Substitutions in a nanobody designed against a Chloroflexota sulfurtransferase

The target was a sulfurtransferase from Chloroflexota, possibly a single domain of the protein. Its site combined a proline-rich loop leading into a short helix with a second helix bearing tryptophan, methionine and alanines.

Target sequence: MKLTTLGESKTISRIELRQKLDRGDEFKLVLVLDEDAFRLKRIPGSIHIPIPFDPWTDLNELEIDDDIVVYCSGGSCFASKWADMALRASGYKNVRRYAGGIVDWEDAGYSLEREVELQTASAG

Starting nanobody: EVQLLESGGGLVQAGDSLRLSCAASGRTSSIYAMGWFRQAPGKEREFVAAIRWSGGITYYADSVKGRFTISRDNAKNTVYLQMNSLKPEDTAIYYCAANFQKLEGAIYHPELYLYWGQGTQVTVSS

All structures and outcomes were computed rather than measured, with binding judged from each variant's predicted interface. Numbering is sequential along each chain, not an antibody scheme.

The starting nanobody met the target mainly through CDR3, its third binding loop, which spanned target P52 to P55 on one side and target W82, M85 and A86 on the other. Each round placed substitutions in the current lead, initially this nanobody.

Round 1 tried R27I/H109F/Y115D. Binder R27, in CDR1, had rested on target W56, H109 had lain against target W82, and Y115 had hydrogen-bonded to target D54. The variant was predicted to bind far worse, and it had no reliable pose. An aspartate at 115 may have repelled target D54, although the other substitutions could have contributed.

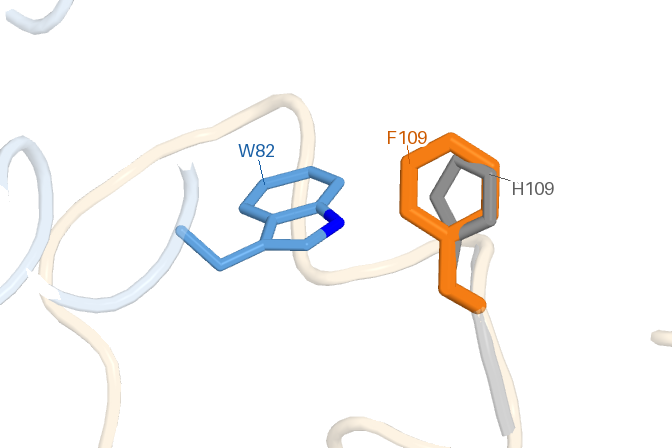
H109F is overlaid on the earlier pose beside target W82, with the old side chain gray, the new one orange and the target blue. The close-ups each come from a single predicted structure, whose polar contacts are dashed; only those that persist from model to model count as bonds in the text.

Round 2 introduced R52I/E104I/G105V. Binder R52, in CDR2, and E104 had no consistent partners, while G105 grazed target W82. The set was computed to be strongly unfavorable. No dependable pose emerged, and the old contacts did not explain the loss. Adjacent branched side chains may have distorted CDR3.

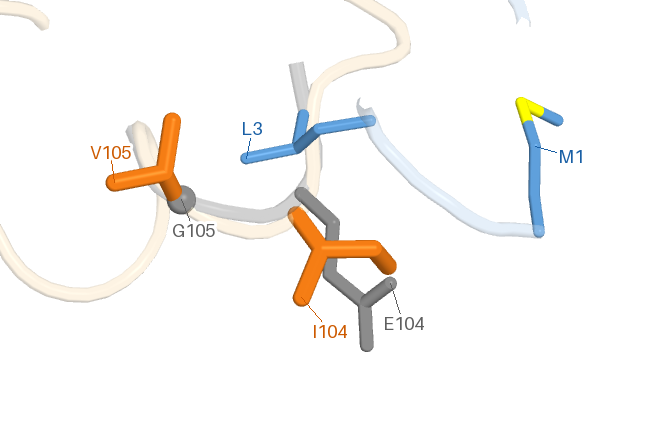
G105V and E104I are shown with target M1 and L3.

Round 3 paired S30R/Q101P. Binder S30 had brushed target W56, while Q101 lay against target P52 and hydrogen-bonded to the backbone of target F53. By the model, this variant was much less likely to bind, and its placement was uncertain. Proline lacks glutamine's amide and restricts the backbone, so it plausibly cost both a hydrogen bond and the loop's shape.

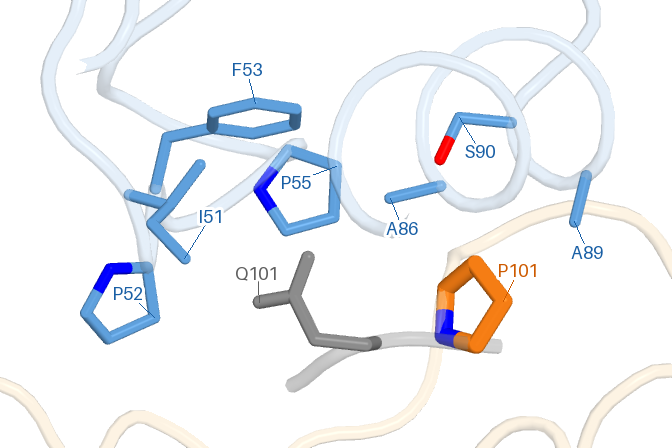
Q101P is shown with target residues including P52, F53 and A86.

In round 4, R27S/L114P replaced the arginine on target W56 and a leucine that touched target P52 and D54. Predicted binding was much worse, with no trustworthy pose. Serine was probably too short to cover the tryptophan, and proline may have bent the end of CDR3.

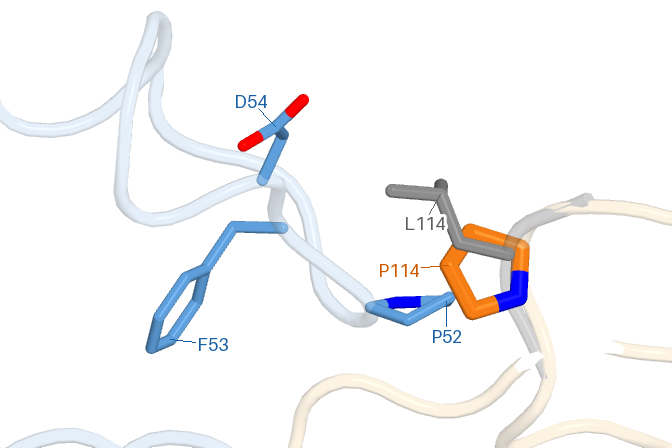
L114P is overlaid on the earlier pose near target P52, F53 and D54.

Round 5 tested R52Q/K102F/L103I. Binder R52 had no regular contact, K102 skimmed target A89, and L103 nestled against target W82, M85 and A86. The substitutions were predicted to impair binding severely, and the nanobody could not be placed reliably. Isoleucine branches nearer the backbone than leucine and may have fitted this helix poorly, though its effect was not isolated.

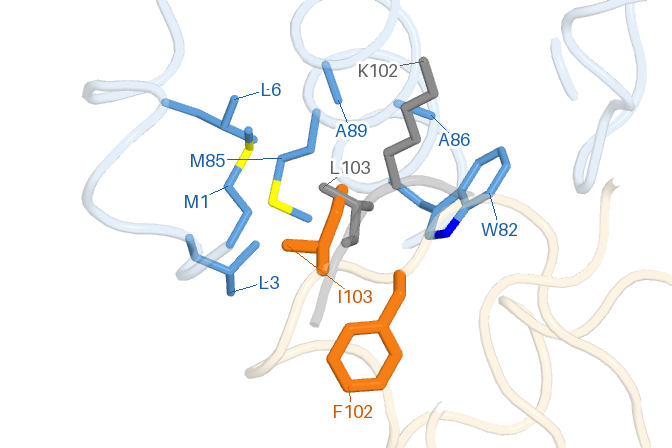
L103I and K102F are shown with target residues including W82, M85, A86 and A89.

Round 6 tried S30Q/Y32F/G105E. Binder S30 and G105 had lightly touched target W56 and W82, respectively, and Y32 had no steady partner. This variant was predicted to bind better and became the current lead. E105 now lay against target W82, and L103 extended its contacts to target A89. Q30 only grazed target P55 and W56, while F32 still lacked a partner. Glutamate's methylene groups can cover an aromatic ring as glycine cannot, which offered a plausible explanation, but the gain belonged to the whole set.

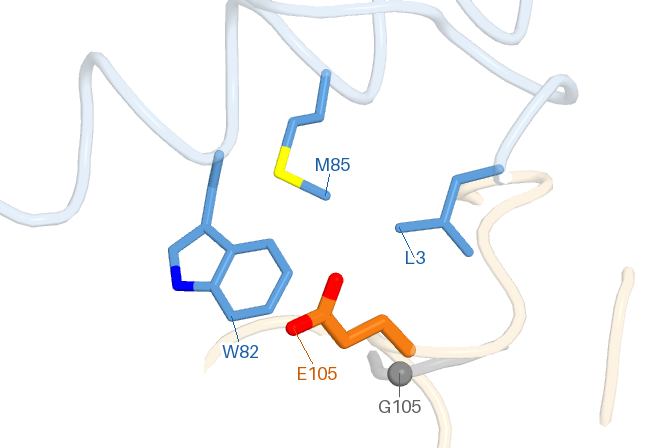
G105E is shown with target L3, W82 and M85.

Round 7 applied L103E/A106P/L114V to that lead. Binder L103 had covered the target's helical patch from W82 to A89, A106 had brushed target W82, and L114 had met target P52 and D54. The combination was computed to be highly unfavorable and gave no credible pose. Burying a carboxylate on a nonpolar patch is costly, making L103E a reasonable suspect.

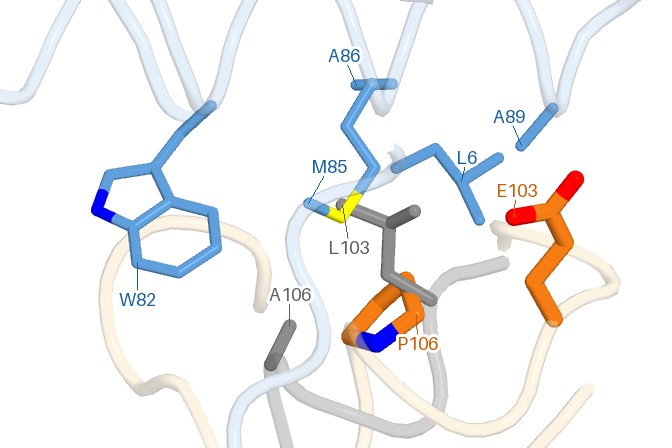
L103E and A106P are shown with target L6, W82, M85, A86 and A89.

In round 8, L103W/E105I changed the same leucine and the glutamate on target W82. Binding was predicted to be far worse. W103 kept the leucine's partners and added target L6, but I105 made no steady contact. Binder R27 also left target W56, and Y115 lost its hydrogen bond to target D54. The bulky ring may have shifted the nanobody, gaining contact locally at the expense of the other side of the site.

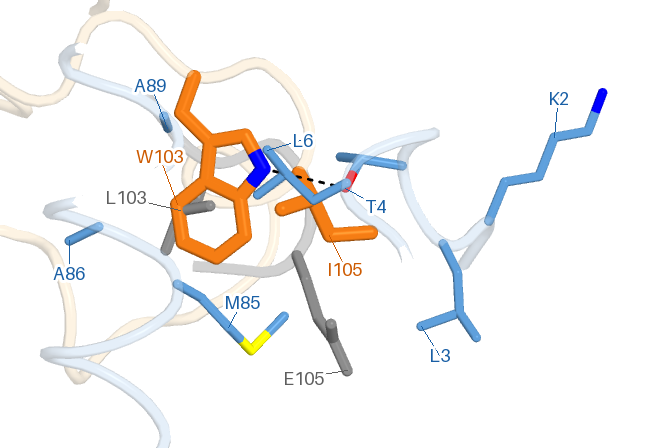
L103W and E105I are shown with target residues including L6, M85, A86 and A89.

Round 9 combined F100V/L103Y/Y113K. Binder F100 had rested on target P55, L103 had occupied the helical patch, and Y113 had just reached target P52. The model made this variant much less likely to bind and left its pose unresolved. Valine may have covered the proline less well, while tyrosine may have crowded the helix.

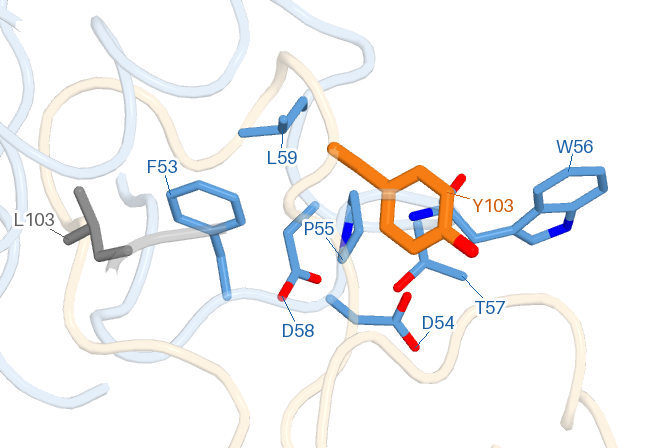
L103Y is overlaid on the earlier pose, with target F53 through L59 drawn.

Round 10 introduced E111D/L114R. Binder E111 had grazed target P52 and W82, and L114 had lain against target P52 and D54. The pair was predicted to improve binding and joined the round 6 substitutions in the current lead. R114 stretched along target P52 and F53, hydrogen-bonded to the P52 backbone and formed a salt bridge with target D58. Binder F100 and Y115 gained packing against target D54, whereas D111 only brushed target P52. Arginine likely suited this acidic, proline-rich stretch because its stem preserved packing while its charged tip reached polar partners. A contribution from D111 could not be excluded.

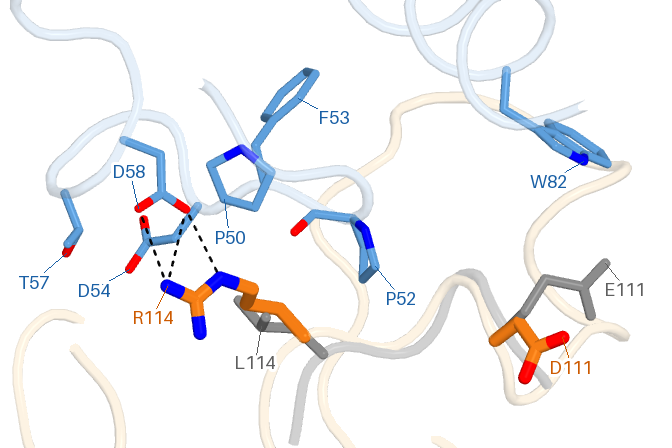
L114R and E111D are shown with target residues including P52, F53, D54 and D58.

Round 11 tested Q101P/R114L. Binder Q101 had touched target P52 and A86 and bonded to the target F53 backbone, while R114 held the target loop and D58. The result was computed to be strongly unfavorable. The nanobody adopted a different pose, with P101 on target A89 and L114 on target P52, F78 and W82. Hydrogen bonds are directional, so removing them probably let the binder slip.

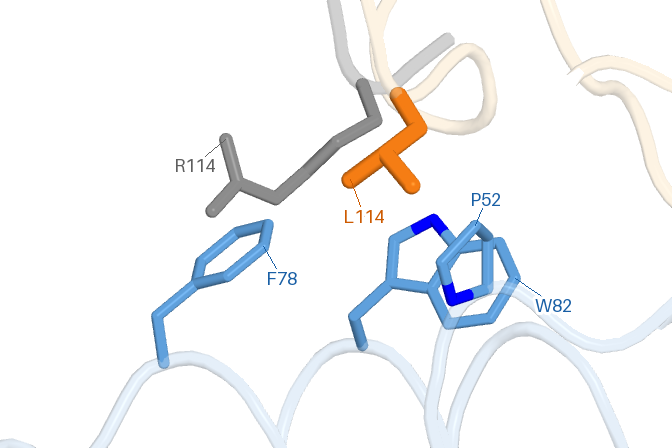
R114L is shown with target P52, F78 and W82, with the old binder overlaid on the new pose.

Round 12 tried K102T/D111E/L112F. Binder K102 had skimmed target A89 and S90, D111 had brushed target P52, and L112 had leaned on target W82. The variant was predicted to bind much worse. T102 hydrogen-bonded to the backbone of target A89, F112 stayed on target W82, E111 remained peripheral, and F100 gained target W56. However, binder Q101, L103 and E105 lost their packing on target P52, A86 and W82, respectively. The larger ring at 112 may have displaced its neighbors.

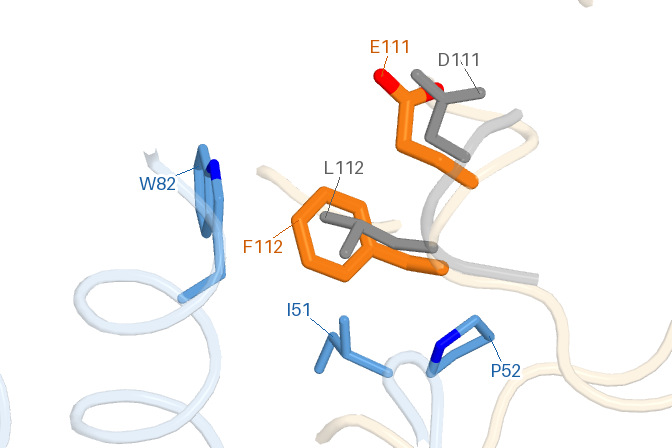
L112F and D111E are shown with target I51, P52 and W82.

In round 13, F100V/R114L replaced the ring on target D54 and P55 and the arginine linking target P52, F53 and D58. The pair was predicted to impair binding greatly. V100 kept only target P55, and L114 touched target P52 and D54 without the arginine's polar bonds. Binder R27 and Y115 lost their packing on target W56 and D54, respectively. Shortening both side chains seemingly loosened this whole side of the interface.

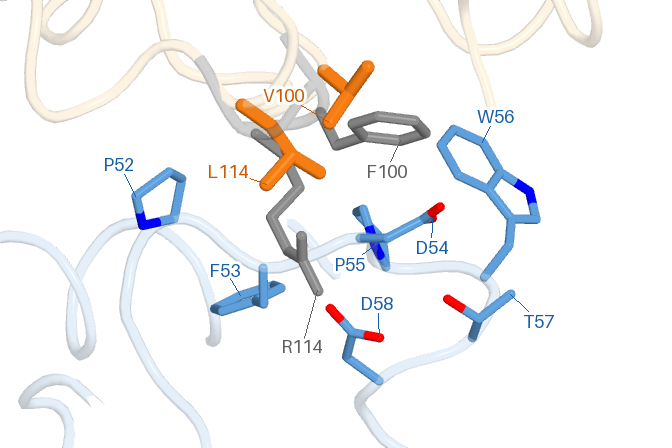
R114L and F100V are shown with target P52 through D58.

Round 14 combined R27G/K102S/L112I. Binder R27 had covered target W56, K102 had lightly met target A89 and S90, and L112 had pressed against target W82. By the model, binding became far less likely, and no pose was convincing. Removing one side chain and reshaping another may have weakened the hold on both tryptophans.

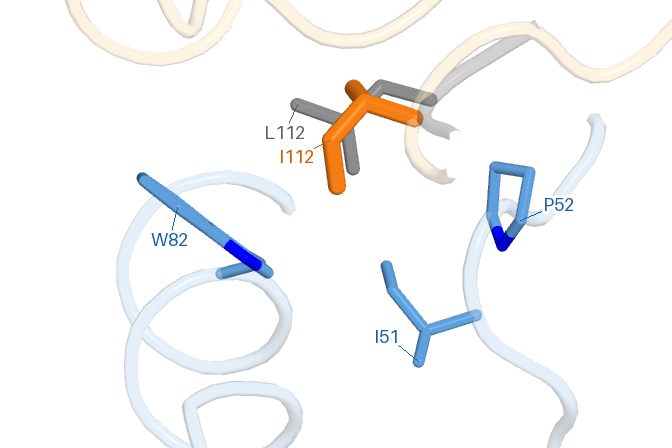
L112I is shown with target I51, P52 and W82.

Round 15 introduced Q101F/K102L. Binder Q101 had contacted target P52, A86 and the F53 backbone, while K102 grazed target A89 and S90. This variant was predicted to bind worse. F101 lay among target I51, P52, F53 and A86 but could not make glutamine's hydrogen bond. L102 rested on target A89, and both it and binder E104 formed backbone hydrogen bonds with target M1. Binder E105 moved from target W82 to L3, R27 left target W56, and R114 lost its bond to the target P52 backbone. The new contacts apparently did not compensate for those lost.

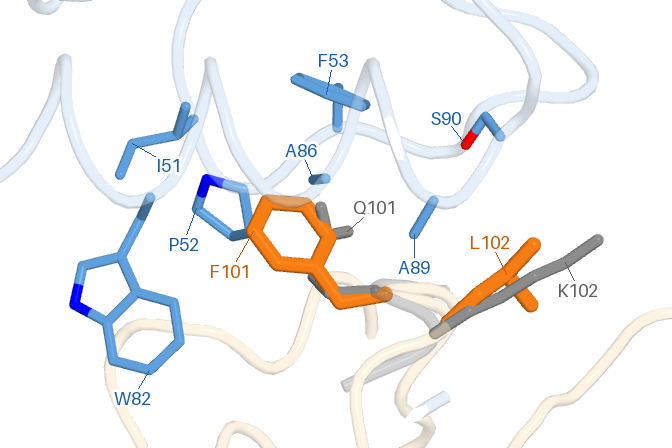
Q101F and K102L are shown with target residues including I51, P52, F53, A86 and A89.

The best design overall came from round 10 and carried S30Q/Y32F/G105E/E111D/L114R. It was predicted to bind far better than the start. Its confidently modelled interface also included hydrogen bonds from the backbone of framework residue E1 to target D54 and T57.

Final nanobody: EVQLLESGGGLVQAGDSLRLSCAASGRTSQIFAMGWFRQAPGKEREFVAAIRWSGGITYYADSVKGRFTISRDNAKNTVYLQMNSLKPEDTAIYYCAANFQKLEEAIYHPDLYRYWGQGTQVTVSS

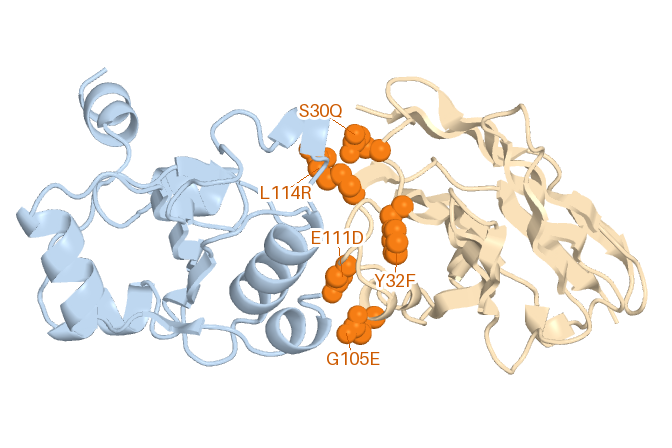
The final complex is shown with the target pale blue, the binder pale orange and the side chains that differ from the start as orange spheres.

The predictions favored a binder that held both sides of the site. Along target P52 to D58, they preferred arginine at binder position 114 for packing and a salt bridge, glutamine at 101 and tyrosine at 115 for hydrogen bonds, phenylalanine at 100 over target P55, and a long arginine at 27 against target W56. On the target's W82 helix, they favored medium-sized nonpolar leucines at 103 and 112, supported by binder H109 and E105.

They disfavored sets that put proline into CDR3, shortened R27 or F100, removed the polar groups at 101 or 114, or made 103 charged, aromatic or differently branched. Because substitutions always came in groups, these preferences remained inferences. New contacts were not predicted to help when they came at the cost of established ones.